User: What is the target, and where does the minibinder sit on it?

Target sequence: MNPERLFALPPRDPKTKLVNVVIDTPRGSRNKFKYDAALGVFKLGRILPEGHYFPYDFGSVPGTTAEDGDALDVMVMMDEPAFTGCLVQVRLIGVITGRQTEKGETITNDRLLAVPVTKSNKPALRSIGELGPAKLEHLQHFFVSYNQAMGRTFKPGRPQGPRAAEKKLERAIRKAKSA

Starting binder: TLQVVLDGVSGEVRAKILEFMRLAAAGIGMDRRIELLEQLVLGIEPRDRKFVYSAIARLKSGRLSPAEQEEVAENAFDWILDELDVQTLRRREQ

Folding the sequences together gives this model.
């Protein structure tokens, strides 16, 4: 893997305008991986407690900077897991919103939700609003439990749709360029 | 996309969408924007209206700062457009 090429990836495919997501943590993983740019590899960053598994593939959009200084996080709803370092092109379907409190400090902690798009697979799901309450609550519960295991309180807010997700992406792209 | 929504709705609904956008871009007319949300929400599925009705109640409460009003109104409007977009795409697939 060429580390310069991984971080040189644009946030979007210039032809299709699909969003690029580099997967760090596959669906079903208890291990959370993080890219180490100095070493040019993915490293094991954290092992989740027993019973905590990523419900879907998790990654980030290259060429972005979120409010926490890291690349913008995206959960990609795939039926089968990809692998760490895999590039998946996606359509954004919404935002899983919430507020995170740690040691008395509360911040906004949102992440994008997306579906994969390939030449042979163009999912019908267009909006987080189509998930139904049970699926949405399941995803929100993962982030509540995940953060609680890290000593943080996470309170989910109302979901936001694909337009809000696009706005958050564009903001994160602009922030990365100004850094 | 916005153009997909605009092409898929009646001329009357289209005019209301465009009016909301014009007022929002100018940062004015919050009372009129609330009125437009009340009208536009009727174009989406009843089960999806709850978020918009909740936003309208907050906007009318008098408890939001101007910046909060803009955010709440924008989020409600975006939700309506998202749902209209989904409805338009479903119709084209039938």
């Amino acid at each position: 893997m060429n580390p310069e090429r991984l971080f040189a990836l644009p946030p979007r495919d210039p032809k299709t305008k699909l969003v690029n997501v580099v997967i760090d943590t596959p669906r079903g993983s208890r291990n959370k991986f993080k890219y180490d740019a100095a070493l040019g590899v993915f490293k094991l960053g954290r092992i989740l407690p027993e019973g905590h598994y990523f419900p879907y593939d998790f990654g980030s959009v290259p060429g972005t900077t979120a409010e926490d200084g890291d690349a913008l996080d995206v959960m990609v709803m795939m039926d089968e897991p990809a692998f760490t370092g895999c590039l998946v092109q996606v359509r954004l379907i919404g935002v899983i919103t919430g507020r995170q409190t740690e040691k008395g400090e509360t911040i906004t902690n949102d992440r994008l939700l997306a579906v994969p798009v390939t030449k042979s697979n163009k999912p019908a799901l267009r909006s987080i609003g189509e998930l139904g309450p049970a699926k949405l609550e399941h995803l929100q519960h993962f982030f509540v439990s995940y953060n609680q295991a890290m000593g943080r309180t996470f309170k989910p807010g109302r979901p936001q749709g694909p337009r809000a997700a696009e706005k958050k992406l564009e903001r994160a792209i602009r922030k990365a360029k100004s850094a | 996309t916005l153009q997909v929504v605009l092409d898929g709705v009646s001329g009357e609904v289209r005019a209301k969408i465009l009016e909301f956008m014009r007022l929002a871009a100018a940062g004015i007319g919050m009372d009129r924007r609330i009125e437009l949300l009340e009208q536009l929400v009727l174009g989406i599925e009843p089960r999806d209206r709850k978020f918009v009705y909740s936003a309208i109640a907050r906007l009318k409460s008098g408890r939001l700062s101007p910046a909060e009003q803009e955010e709440v109104a924008e989020n409600a409007f975006d939700w309506i457009l998202d749902e209209l977009d989904v409805q338009t795409l479903r119709r084209r697939e039938q």

Model: The target is a bacterial inorganic diphosphatase. The modelled site includes two stretches of loop and helix, R126 to L131 and R158 to R163, along with P133, L136 and K167. Every structure and outcome here comes from computation, not from an experiment. Each variant is compared with the reference, meaning the best design so far.

User: Binder R90, in helix 5, forms a salt bridge with target E130. Does R90→I improve the predicted fit?

Model: No, predicted binding worsens greatly, and the binder can no longer be placed reliably. Isoleucine cannot pair with a carboxylate, so the lost salt bridge is the likely cause. R90 stays.

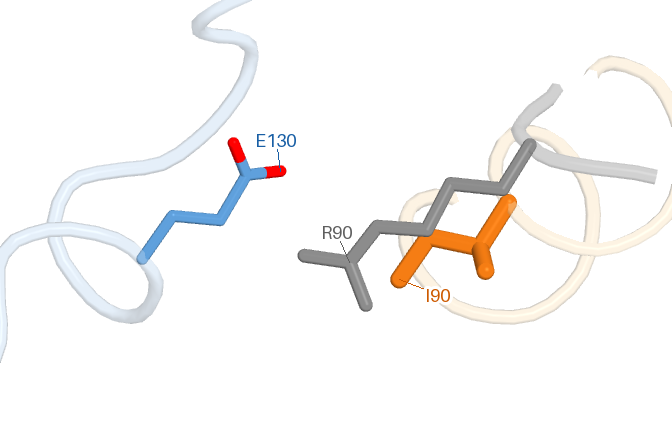
R90→I beside target E130, with the old side chain gray, the new one orange and target residues blue. Here and below, any dashes link polar atoms that lie close in one sampled model; the text follows the consensus of the predictions, so the two can differ.

User: Binder D82, also in helix 5, lies against target G161, P162 and R163, with a salt bridge to R163 and a hydrogen bond to its backbone. Should we expect D82→K to bind worse than the reference?

Model: Yes, it is predicted to bind far worse, with no dependable pose. Lysine cannot accept that hydrogen bond and would probably repel the arginine. D82 stays.

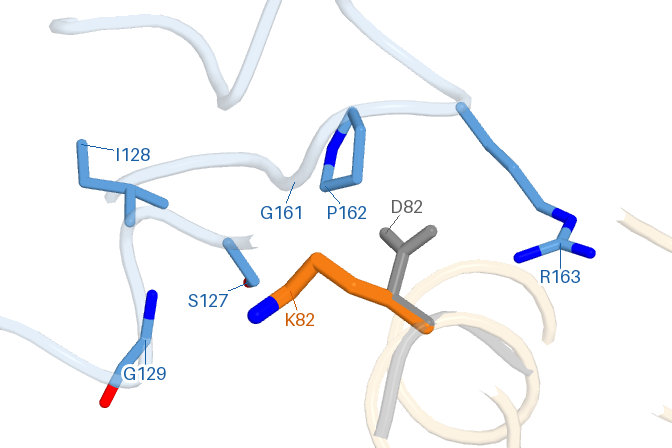
D82→K laid onto the reference pose, near target G161, P162 and R163.

User: Binder L89, in helix 5, rests on target R126. Is L89→D predicted to bind less well?

Model: No, about as well. Aspartate keeps the contact and adds a salt bridge with R126, whose benefit may be offset by the cost of stripping water from the charges. The reference keeps L89.

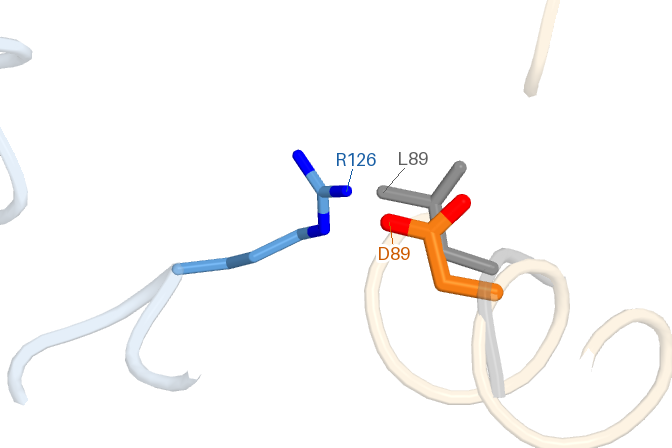
L89→D beside target R126.

User: Binder F51, in helix 4, packs against target R158 and P159. Does F51→Y improve complementarity?

Model: Yes, predicted binding improves. Tyrosine retains both contacts, and its backbone now hydrogen-bonds to R158. That bond does not use the added hydroxyl, so the benefit may come from a small shift in how the helix sits. This variant becomes the reference.

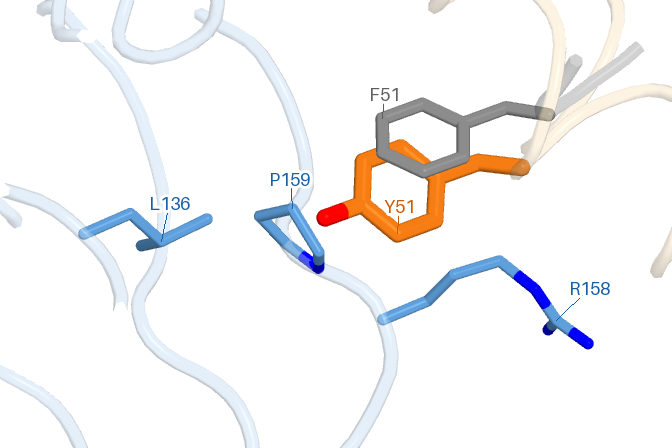
F51→Y with target L136, R158 and P159.

User: In this reference, binder D85 in helix 5 has a salt bridge with target R163. Should D85→E be expected to bind worse?

Model: No, it is expected to bind better. Glutamate makes the same salt bridge, and its extra methylene may let the charges meet with less strain. E85 is carried forward with Y51.

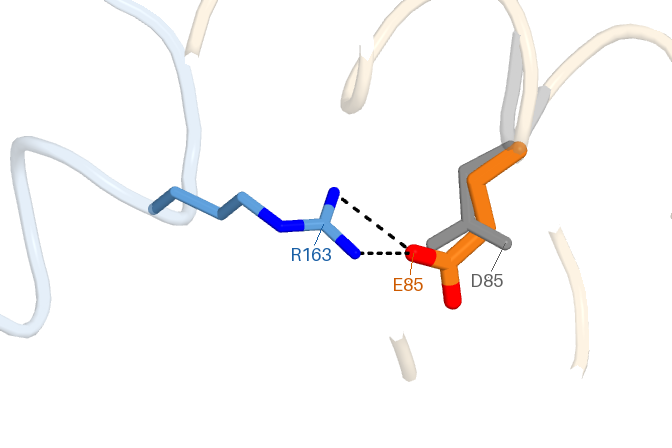
D85→E beside target R163.

User: Binder W79, in helix 5, touches target I128, G129, P159, Q160 and G161. Is modelled binding weaker with W79→I?

Model: Yes, far weaker, and no trustworthy pose emerges. The broad indole spans both stretches of the site, which a small, branched side chain probably cannot do. W79 stays.

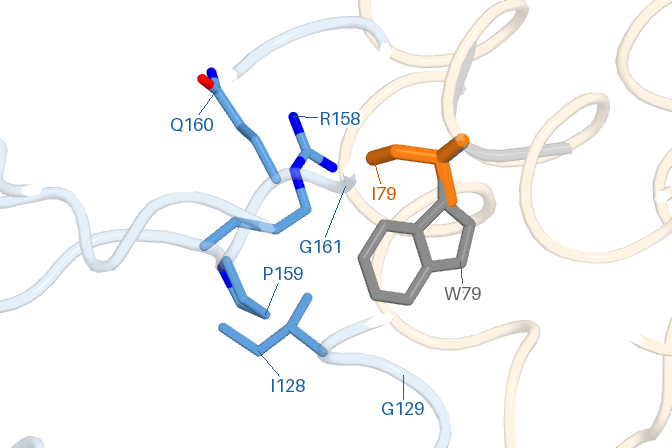
W79→I laid onto the reference pose, with target I128, G129 and R158 to G161.

User: Does W79→F improve the fit against those same target residues?

Model: No, predicted binding worsens greatly, again without a reliable placement. An aromatic ring alone seems insufficient, and both substitutions suggest that tryptophan's size and shape matter here. W79 is retained.

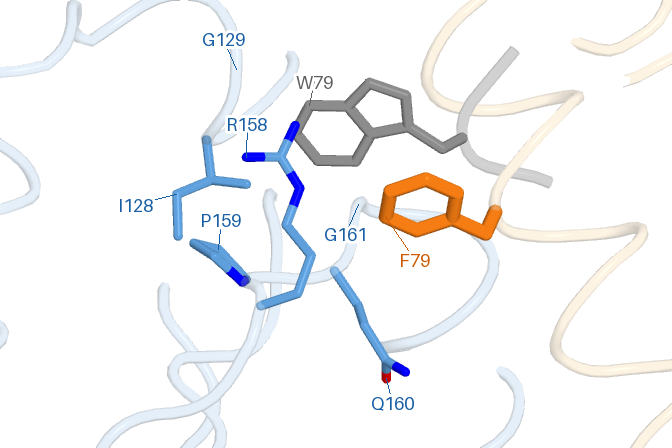
W79→F with target I128, G129 and R158 to G161.

User: Binder E85 pairs with target R163. Should we expect E85→A to bind worse than the reference?

Model: Yes, far worse in the prediction. Alanine makes no lasting target contact. Binder T1 and L81 also lose their backbone hydrogen bonds to target R163, and binder W79 loses touch with target G161. Binder Y51 gains a hydrogen bond to the backbone of target P159, and binder D78 a salt bridge with R163, but these do not compensate. Glutamate may hold that arginine in position for its other partners, and it stays.

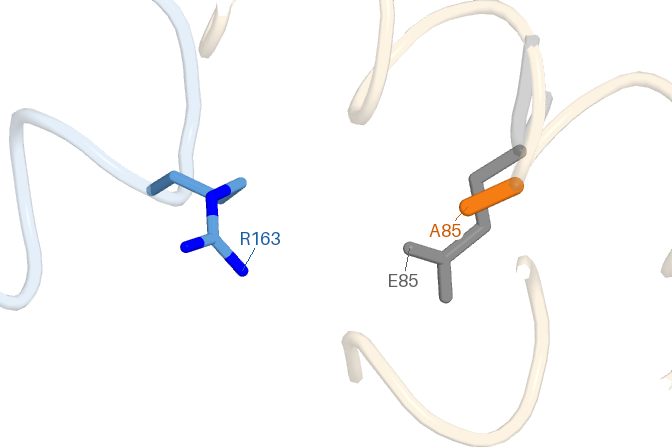
E85→A beside target R163.

User: Binder D48, in helix 4, only grazes target G129. Is D48→L predicted to bind less well?

Model: No, it is predicted to bind far better. Leucine settles against G129, and neighbouring binder R47 gains hydrogen bonds to the backbone of target G129 and L131. Glycine leaves the main chain exposed, and a nonpolar side chain probably covers it more readily than a carboxylate does. L48 joins Y51 and E85 in the reference.

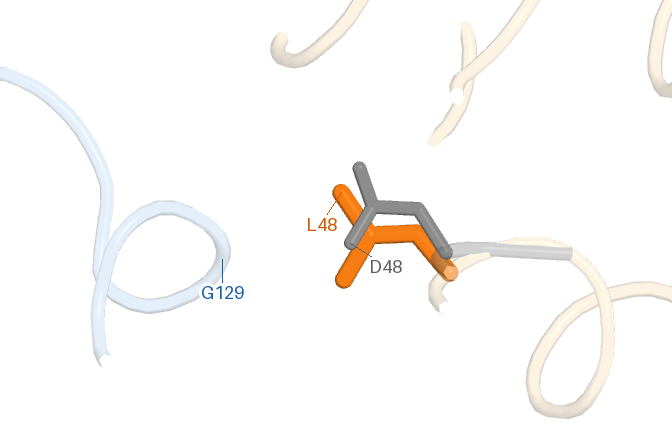
D48→L beside target G129.

User: Binder L2, in helix 1, has only marginal contact with target R163. Does L2→F improve complementarity?

Model: No, predicted binding is essentially unchanged. Phenylalanine hardly reaches R163 either, so the position seems too peripheral for the added bulk to matter. L2 stays.

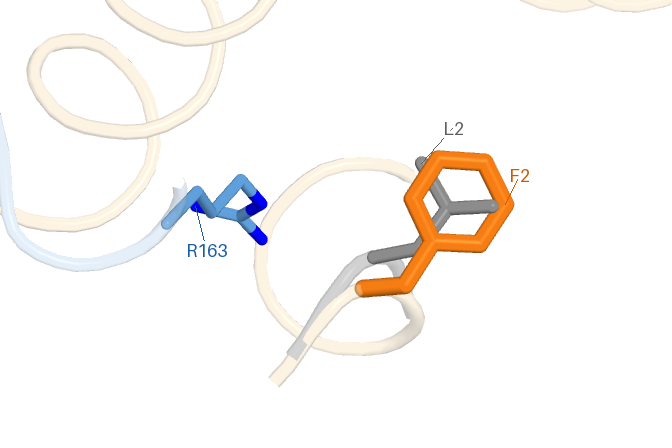
L2→F near target R163.

User: Binder T1, in the terminal loop, now just brushes target R163. Should T1→S be expected to bind worse?

Model: No, about the same as the reference. Serine makes a similarly faint contact, suggesting that threonine's methyl group contributes little. T1 stays.

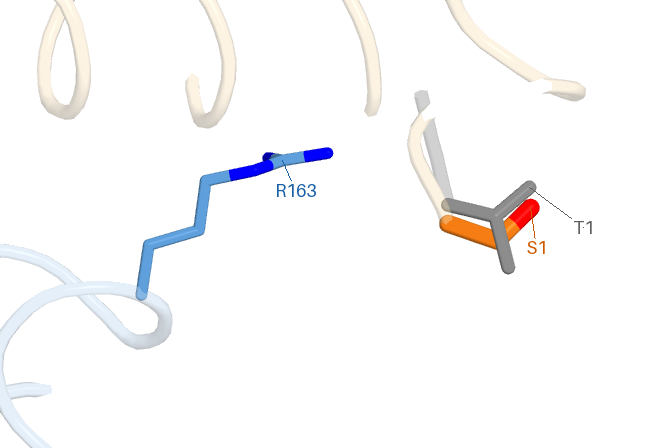
T1→S near target R163.

User: Binder D82 still sits against target G161 and P162 and holds R163 by both side chain and backbone. Is computed binding weaker with D82→Y?

Model: Yes, far weaker, and the pose becomes uncertain. Like lysine, tyrosine removes the negative charge and adds bulk, so this spot probably needs a compact carboxylate. D82 is retained.

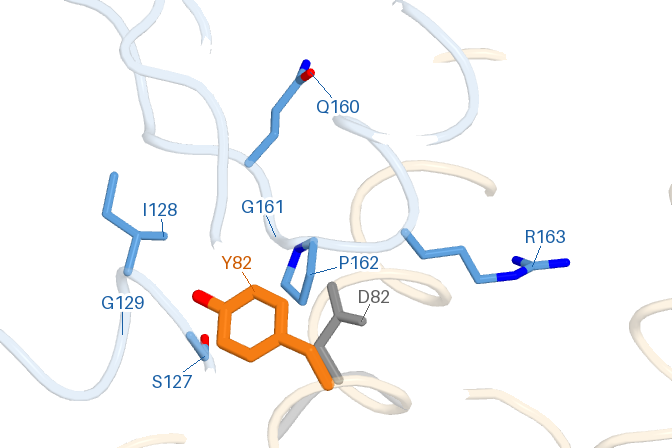
D82→Y with target S127 to G129 and Q160 to R163.

User: Binder L89 still leans on target R126. Does L89→E improve the fit?

Model: No, predicted binding is about the same. Glutamate lies against R126 and forms a salt bridge with it, while binder R90 gains a hydrogen bond to the backbone of target A124. As with aspartate, a charge pair here appears to be worth no more than leucine's packing. L89 stays.

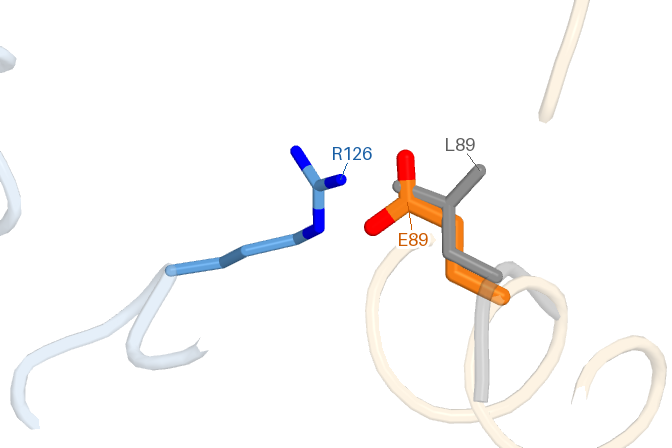
L89→E beside target R126.

User: Binder V86, in helix 5, contacts target E130. Should we expect V86→T to bind worse?

Model: No, the prediction is about level with the reference. Threonine keeps the E130 contact, probably because it is shaped like valine. Binder R90 gains a hydrogen bond to the backbone of target A124 but also nears the positive charge of target R126, and these effects may cancel. V86 stays.

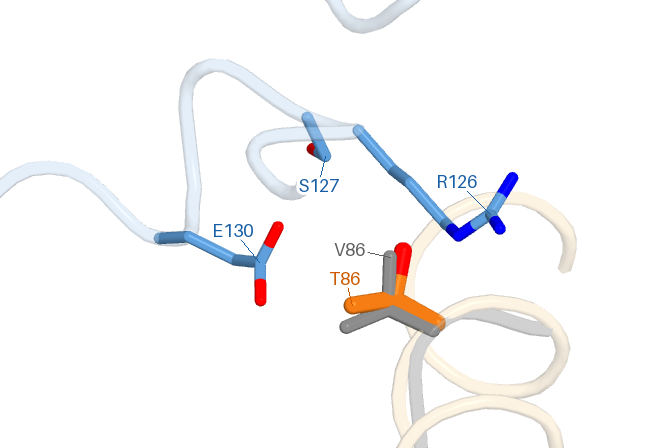
V86→T with target R126, S127 and E130.

User: Binder A55, in helix 4, lightly touches target R158. Is A55→V predicted to bind less well?

Model: Yes, less well. Valine finds no consistent target contact, binder Y51 comes off target P159, and binder R47 loses its hydrogen bond to target L131. Binder R90 again bonds to the backbone of target A124 and approaches target R126. The bulkier, β-branched side chain may disturb the seating of helix 4. A55 stays.

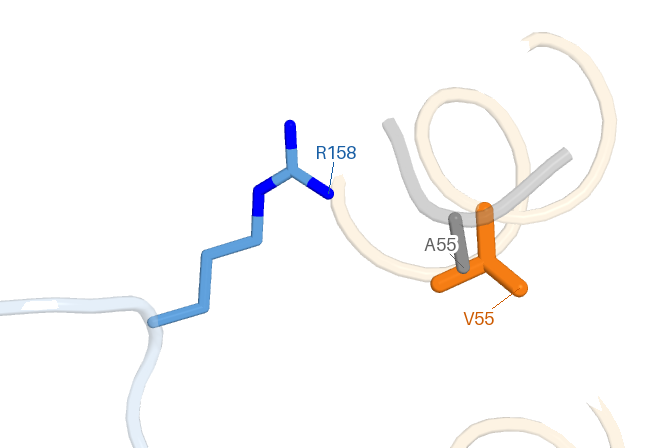
A55→V near target R158.

User: Which design ranks best overall?

Model: The D48L, F51Y and D85E changes together, written D48→L/F51→Y/D85→E. This variant has a confidently modelled interface and is predicted to bind far better than the start.

Its sequence: TLQVVLDGVSGEVRAKILEFMRLAAAGIGMDRRIELLEQLVLGIEPRLRKYVYSAIARLKSGRLSPAEQEEVAENAFDWILDELEVQTLRRREQ

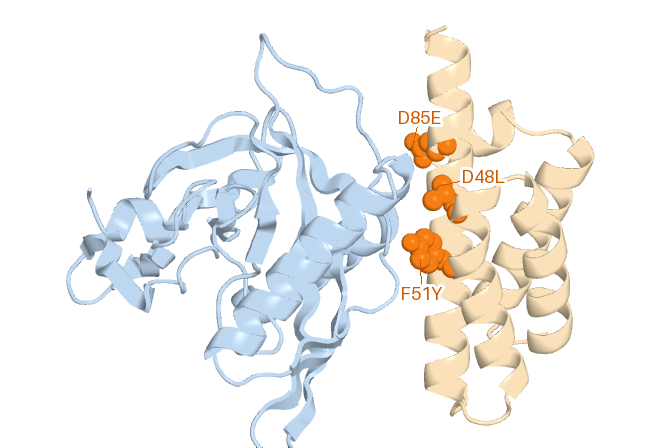
The whole complex, with the target pale blue, the binder pale orange and the side chains changed by D48→L/F51→Y/D85→E as orange spheres.

User: What does this target want from a binder?

Model: The predictions favor a large aromatic anchor supported by matched charges. On binder helix 5, that means tryptophan at 79 to span both stretches of the site, aspartate at 82 and glutamate at 85 for target R163, and arginine at 90 for target E130. Binder E74 and D78 also pair with target K167, though no variant tests them. On helix 4, they favor leucine at 48 against target G129, tyrosine at 51 against target R158 and P159, and a small alanine at 55.

Binder positions 1, 2, 86 and 89 tolerate the mutations tried, and an added salt bridge at 89 brings no clear gain. The predictions argue against shrinking W79, removing the charges at 82, 85 or 90, leaving aspartate at 48, or adding a branched side chain at 55.